Nanobody design against a bacterial DUF7793 domain-containing protein

Target sequence: MRYKVWYDAANHLVRAEVLESLTKEDAGDMMMKIEAELLKNGTRLGIMDLSNAGSIKKVSKETREVYKEHAKRLSLDRAAVIVDSPVLRMIARVALTALGQSGTAKFVKSETEALKWLKSKK

Starting nanobody, numbered sequentially along the chain: QVQLQESGGGLVQAGGSLRLSCTASGRTSSILIVGWFRQAPGKDREFVAAINVSNGDADNAGSVKGRFTISRDNAKNTVYLQMNSLKPEDTAVYYCAAILPSDDEWSGTFDYWGQGTQVTVSS

Predicted complex (target, then binder):
Amino acid sequence: MRYKVWYDAANHLVRAEVLESLTKEDAGDMMMKIEAELLKNGTRLGIMDLSNAGSIKKVSKETREVYKEHAKRLSLDRAAVIVDSPVLRMIARVALTALGQSGTAKFVKSETEALKWLKSKK
Amino acid sequence: QVQLQESGGGLVQAGGSLRLSCTASGRTSSILIVGWFRQAPGKDREFVAAINVSNGDADNAGSVKGRFTISRDNAKNTVYLQMNSLKPEDTAVYYCAAILPSDDEWSGTFDYWGQGTQVTVSS
Repeated sequence: MRYKVWYDAANHLVRAEVLESLTKEDAGDMMMKIEAELLKNGTRLGIMDLSNAGSIKKVSKETREVYKEHAKRLSLDRAAVIVDSPVLRMIARVALTALGQSGTAKFVKSETEALKWLKSKK
Repeated sequence: QVQLQESGGGLVQAGGSLRLSCTASGRTSSILIVGWFRQAPGKDREFVAAINVSNGDADNAGSVKGRFTISRDNAKNTVYLQMNSLKPEDTAVYYCAAILPSDDEWSGTFDYWGQGTQVTVSS
């Protein structure tokens, strides 16, 4: 399985874990499953963990547009994305700030930081 | 498009300090991230530290945390690596590198590299 999506009942949030590089089709499928879990469980919080996806060194414009398009449809209050590449986190934070979206999503280096961010607002 | 030049390397005793400089020229306004890497003989190149030159966000490899500090001076198009408490295992060629991201592709890999500067830490 290239990714996992599940509901974390203990924290009342949806989790996604990316295990290897995704095609744009797999990314779209994953985002649809995230949307389904958010609706099914009535939560507006999510964690996407990219730390086990091997060497994600490049993100094409086409793949970014797939993520962006699906993210517009999600009813999220907060999302955390775990990325262990400091360089990709730096790039992603610049994009969030430029789009005025730093209050909804955050790129962090660990699960501890992700949970702290998500629990700071309900 | 961008040229990077390292300086400040040399021979230093264990426990000593050095400050490396990475000066950029060319299309410097497009640089987003500058990083430092090092390569010891017979080993793979390893990440040391990186900084976002527009906002100062920085990170270090765990092996140098607390000893090395990356900083910037945008007026001089220069990024510094302050190396304190140097150990013989810090001996390597140090490279600076830059990312100039584009709309077509976000890359976590560095596209522009300097020629390197030797740091030798004697016991």

All structures and binding effects described here were computed rather than measured.

1. For the variant changing binder aspartate 103 to asparagine in CDR3, predicted binding strength stayed about the same. Asp103 had made a backbone hydrogen bond to target Arg64, whereas Asn103 only grazed that residue and Lys61. The charge here seemed dispensable, and the starting design remained the baseline.

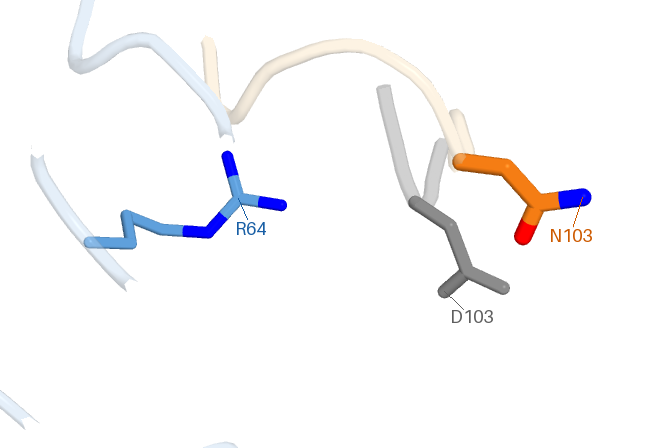
Aspartate 103 to asparagine beside target Arg64, with the old side chain gray, the new one orange and target residues blue. Here and below, any dashes link polar atoms that lie close in one sampled model; the text goes by what most predictions agree on, which may be fewer bonds.

2. After changing leucine 32 to asparagine in CDR1 and aspartate 59 to tyrosine in CDR2, the binder was predicted to bind more loosely. Its Leu32 had brushed target Val94, while its Asp59 had rested on target Pro86 and formed a salt bridge with Arg89. The variant could not be placed reliably, but losing that charge pair was a plausible cause.

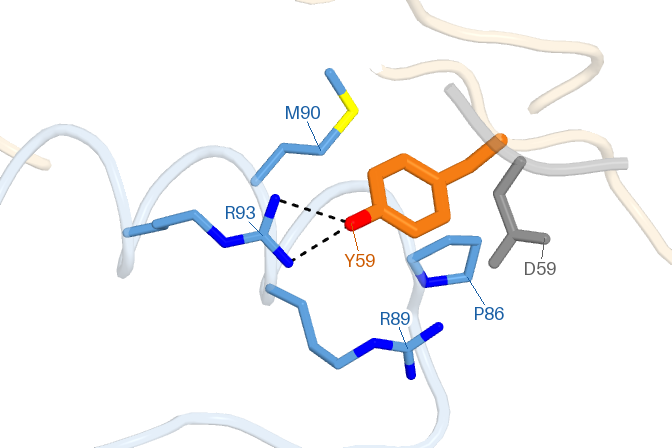
Aspartate 59 to tyrosine near target Pro86, Arg89, Met90 and Arg93.

3. Within the binder, changing alanine 50 to phenylalanine, aspartate 59 to leucine and threonine 109 to tyrosine decreased predicted affinity. Ala50 in CDR2 had contacted target Met90, and Thr109 in CDR3 target Lys57. No dependable pose emerged, and possible crowding by the aromatic rings could not be separated from the loss of binder Asp59.

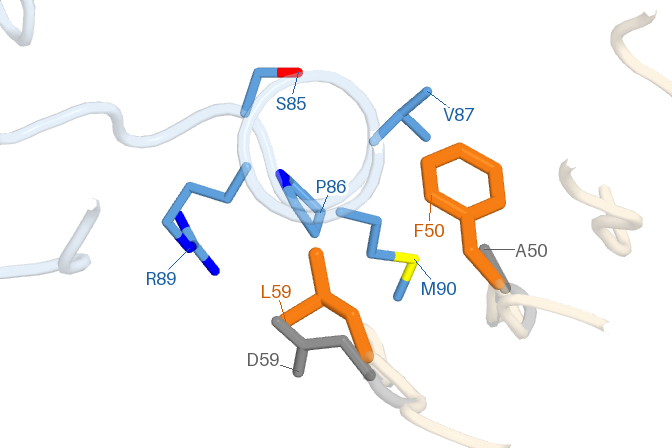
Aspartate 59 to leucine and alanine 50 to phenylalanine, overlaid on the baseline pose near target Pro86, Arg89 and Met90.

4. Changing aspartate 59 to tyrosine and tryptophan 106 to arginine in the binder weakened modelled binding. Trp106 in CDR3 had lain against target Arg64, Ile91 and Ala95. Arginine probably suited this partly greasy, partly positive site poorly, although the pose was uncertain and the binder's salt bridge to Arg89 was removed too.

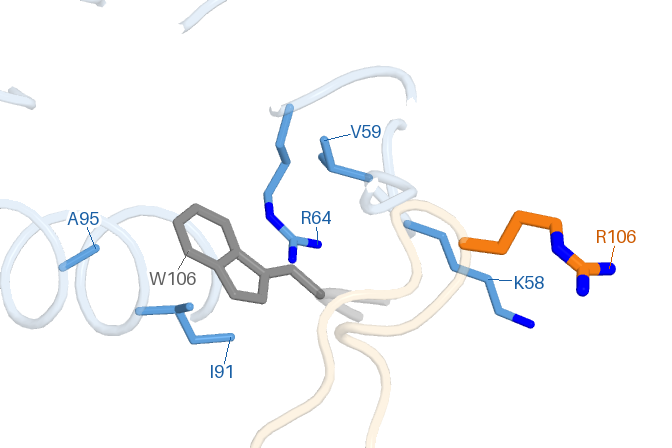
Tryptophan 106 to arginine, overlaid on the baseline pose near target Arg64, Ile91 and Ala95.

5. Binding was computed for aspartate 59 to leucine alone, which hurt it and left no reliable pose. Leucine is similar in size to aspartate but cannot pair with target Arg89. This isolated change suggested that the binder needed the carboxylate, and the starting design was still the baseline.

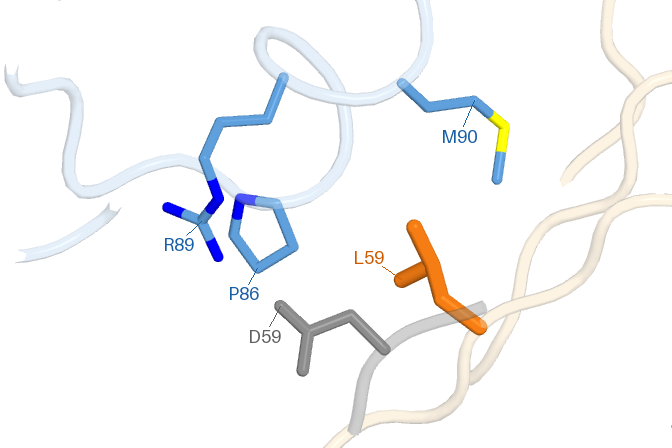
Aspartate 59 to leucine near target Pro86, Arg89 and Met90.

6. For the glycine 108 to threonine variant in CDR3, predicted binding strength grew. Threonine kept glycine's backbone hydrogen bond with target Lys57, added hydrogen bonds to the target backbone at Ile56 and Lys57, and packed against Lys57 and Ile91. Its hydroxyl and methyl groups apparently suited a site offering both polar backbone and nonpolar surface. This became the baseline.

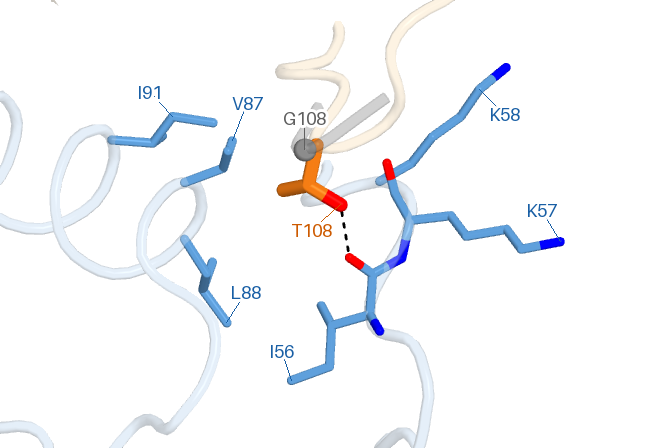
Glycine 108 to threonine among target Ile56, Lys57, Leu88 and Ile91.

7. After changing glutamate 105 to leucine and threonine 108 to asparagine in CDR3, the binder was expected to bind much as before. Position 105 moved from target Lys58 to Ala95, while Asn108 lost threonine's hydrogen bonds. The pose shifted, and new contacts with target Val87, Ile91 and Val94 may have offset the losses. Neither change was kept.

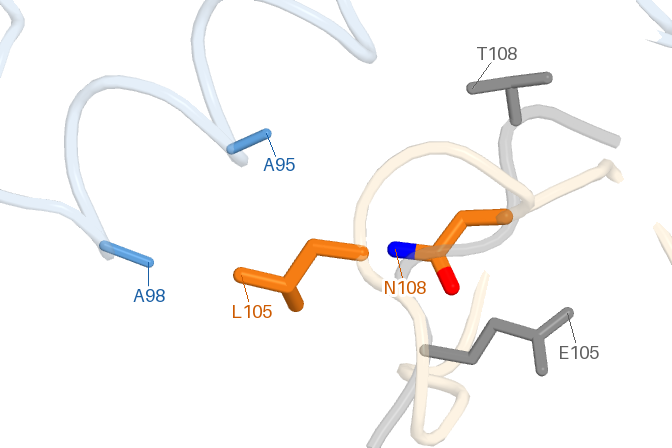
Threonine 108 to asparagine and glutamate 105 to leucine, with target Ala95 and Ala98 and the old binder overlaid on the new pose.

8. Within the binder, changing alanine 58 to leucine and glutamate 105 to leucine left predicted affinity essentially unaltered. Position 58 in CDR2 only skimmed target Met90 with either side chain. Leu105 again reached target Ala95, but backbone hydrogen bonds to target Val59 and Lys61 disappeared, perhaps cancelling any gain. The baseline stood.

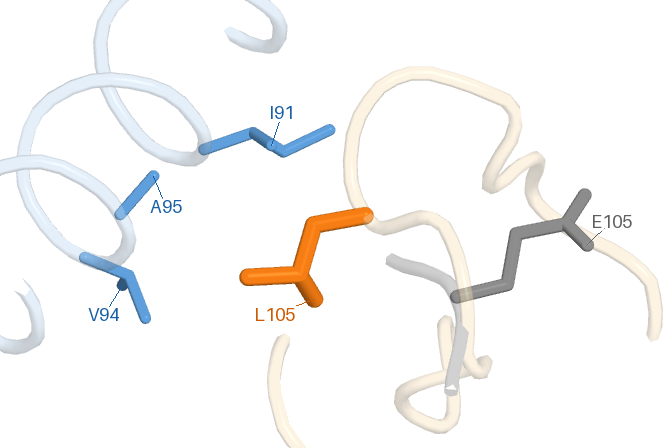
Glutamate 105 to leucine near target Ile91, Val94 and Ala95, with the old binder overlaid on the new pose.

9. Changing glutamate 105 to leucine, serine 107 to asparagine and threonine 109 to aspartate in the binder's CDR3 strengthened predicted binding. Leu105 met target Leu99, Asn107 stayed peripheral, and Asp109 gave up threonine's contact with target Lys57. Binder Asp104 gained a salt bridge with target Arg64, and Trp106 reached target Ala92, although some hydrogen bonds to the target backbone were lost. The loop seemed to fit better overall, with no single change demonstrably responsible. All three entered the baseline.

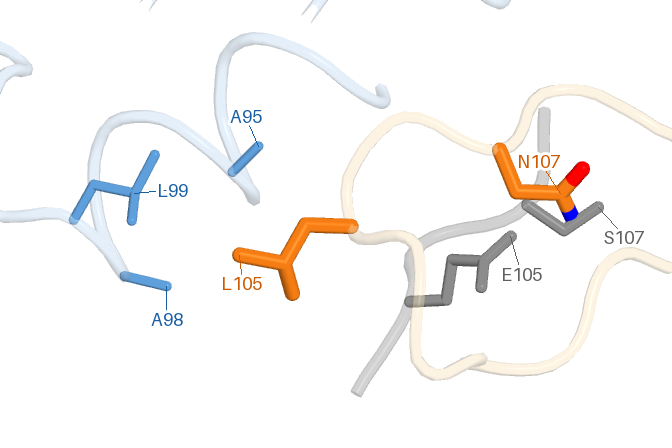
Glutamate 105 to leucine and serine 107 to asparagine, with target Ala95, Ala98 and Leu99 and the old binder overlaid on the new pose.

10. Binding was modelled for valine 53 to proline in CDR2 with proline 101 to arginine in CDR3, which helped it. Neither position touched the target consistently before or after, so direct contacts did not explain the result. Altered loop shape may have mattered: binder Leu32 took over target Ile91 from binder Ile33, and Leu105 gained target Ala95. Both changes were carried forward.

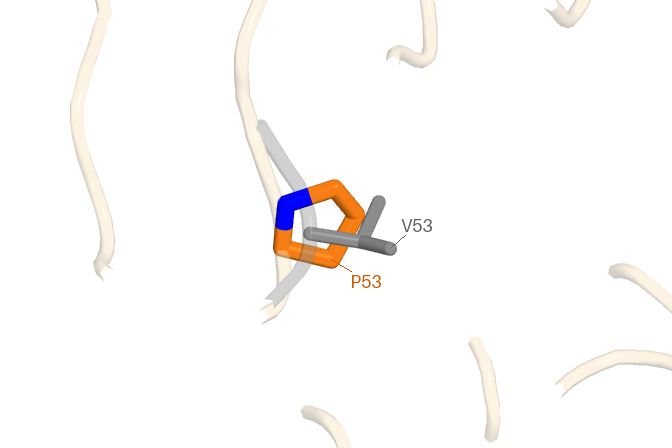
Valine 53 to proline, with no target residue close enough to draw.

11. For the variant combining alanine 50 to glycine with aspartate 104 to serine, predicted binding strength shrank sharply. Glycine lacked the methyl group that had rested on target Met90, and serine could not keep the salt bridge with target Arg64. Binder Trp106 also lost target Leu96. Any of these losses could have contributed, and the baseline stood.

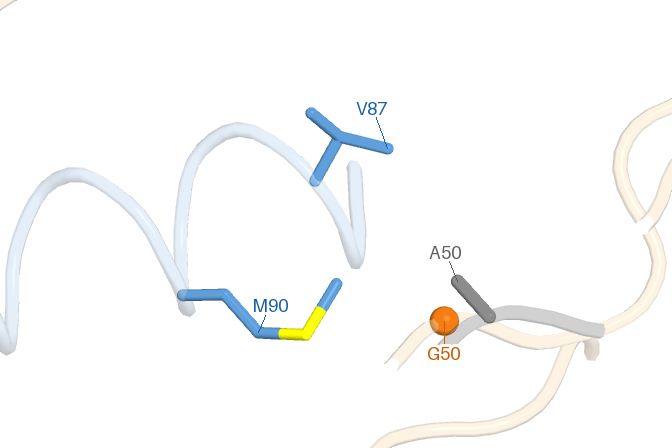
Alanine 50 to glycine near target Val87 and Met90.

12. After changing asparagine 52 to isoleucine in CDR2 and asparagine 107 to tryptophan, the binder was predicted to bind far more loosely. Both asparagines had made only glancing contact. Ile52 now leaned on target Met90 and Val94, and Trp107 on target Val59, Arg64 and Tyr67. However, the pose shifted, separating binder Leu32 from target Ile91 and binder Thr108 from target Leu88. The added bulk may have displaced a better fit, and it was not kept.

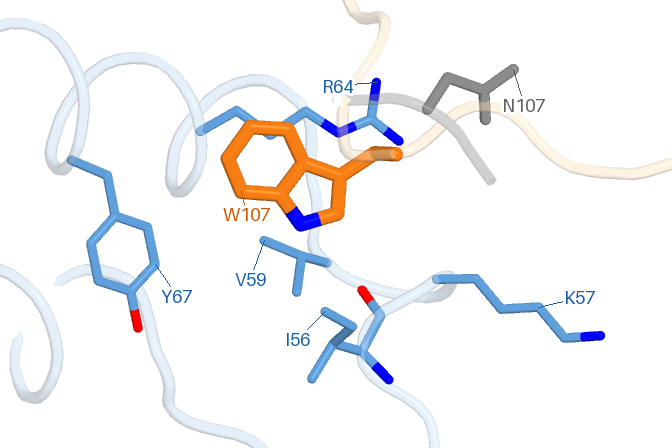
Asparagine 107 to tryptophan near target Val59, Arg64 and Tyr67, with the old binder overlaid on the new pose.

13. Within the binder's CDR2, changing aspartate 57 to glutamate made little difference to predicted affinity. The longer acid preserved the salt bridge with target Arg93 and added packing against it and Met90. This site appeared to tolerate either length, and the baseline kept aspartate.

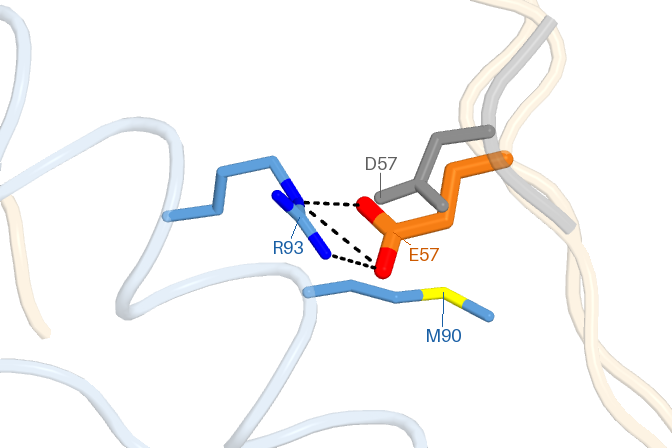
Aspartate 57 to glutamate beside target Met90 and Arg93.

14. Changing leucine 32 to valine and aspartate 104 to isoleucine in the binder greatly weakened computed binding, and no trustworthy pose was found. Valine may have been too short to replace leucine against target Ile91 and Val94, while isoleucine offered no charge for target Arg64. As in variant 11, binder Asp104 was implicated but not isolated. The baseline stood.

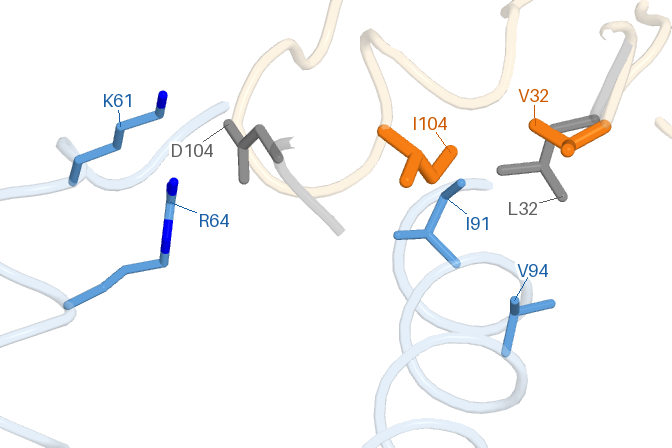
Aspartate 104 to isoleucine and leucine 32 to valine, overlaid on the baseline pose near target Lys61, Arg64, Ile91 and Val94.

15. Binding was predicted for isoleucine 33 to leucine in CDR1, aspartate 59 to threonine and tryptophan 106 to tyrosine, which together hurt it badly. Leu33 kept target Met90 and added Ile91, but Thr59 lost the salt bridge with target Arg89. Tyr106 left tryptophan's hydrophobic site for target Lys68 and Leu99. Disturbing both anchors probably outweighed the new packing, and no change was kept.

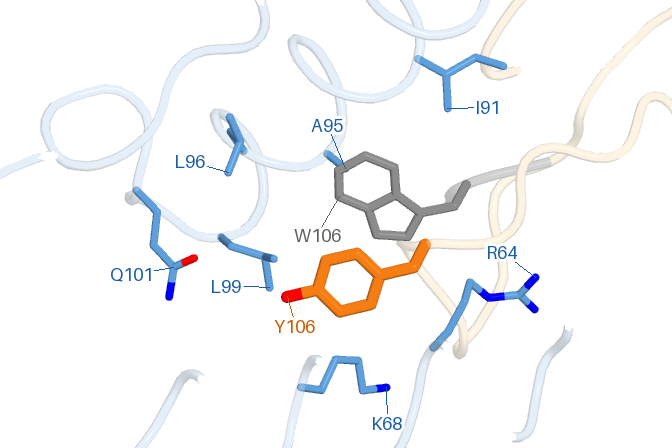
Tryptophan 106 to tyrosine near target Arg64, Lys68, Ala95 and Leu99.

16. For the variant with tryptophan 106 to tyrosine alone, predicted binding strength shrank. Tyrosine retained target Ala92, Ala95 and Phe107 but lost Arg64 and Leu96. Other losses included a salt bridge that binder Asp109 had by then formed with target Lys58. The smaller ring apparently filled the site less well, so tryptophan stayed.

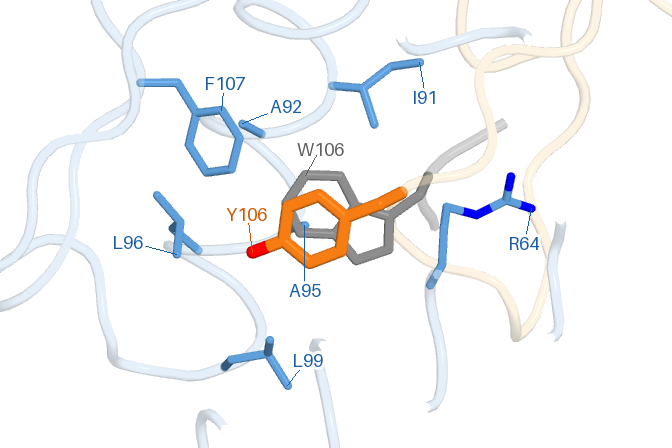
Tryptophan 106 to tyrosine among target Arg64, Ala92, Ala95, Leu96 and Phe107.

The best design was variant 10, which differed from the start by carrying Pro53, Arg101, Leu105, Asn107, Thr108 and Asp109. Its predicted binding was far better than the starting nanobody's, with moderate confidence in the modelled interface.

Final sequence: QVQLQESGGGLVQAGGSLRLSCTASGRTSSILIVGWFRQAPGKDREFVAAINPSNGDADNAGSVKGRFTISRDNAKNTVYLQMNSLKPEDTAVYYCAAILRSDDLWNTDFDYWGQGTQVTVSS

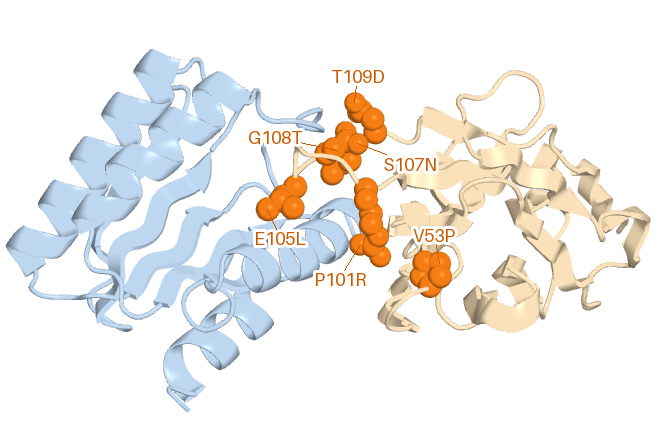
The final complex, with the target pale blue, the binder pale orange and side chains that differ from the start as orange spheres.

The predictions favored a binder that covered the target's largely hydrophobic helix from Pro86 to Leu99. On the binder, this meant a large aromatic at Trp106, aliphatic side chains at Leu32, Ile33, Ala50 and Leu105, and the rings of Phe47 and Phe110. Threonine at binder position 108 improved on glycine and ended against target Leu88 and Ile91.

Around that core, the predictions favored acids facing the target's basic residues: binder Asp59 with Arg89, Asp104 with Arg64, Asp109 with Lys58, and either aspartate or glutamate at 57 with Arg93. Single changes argued most directly against removing the binder's charge at 59 or shrinking its ring at 106. Combined changes also cautioned against losing the acid at 104, trimming positions 32 and 50, or adding bulk at 52 and 107.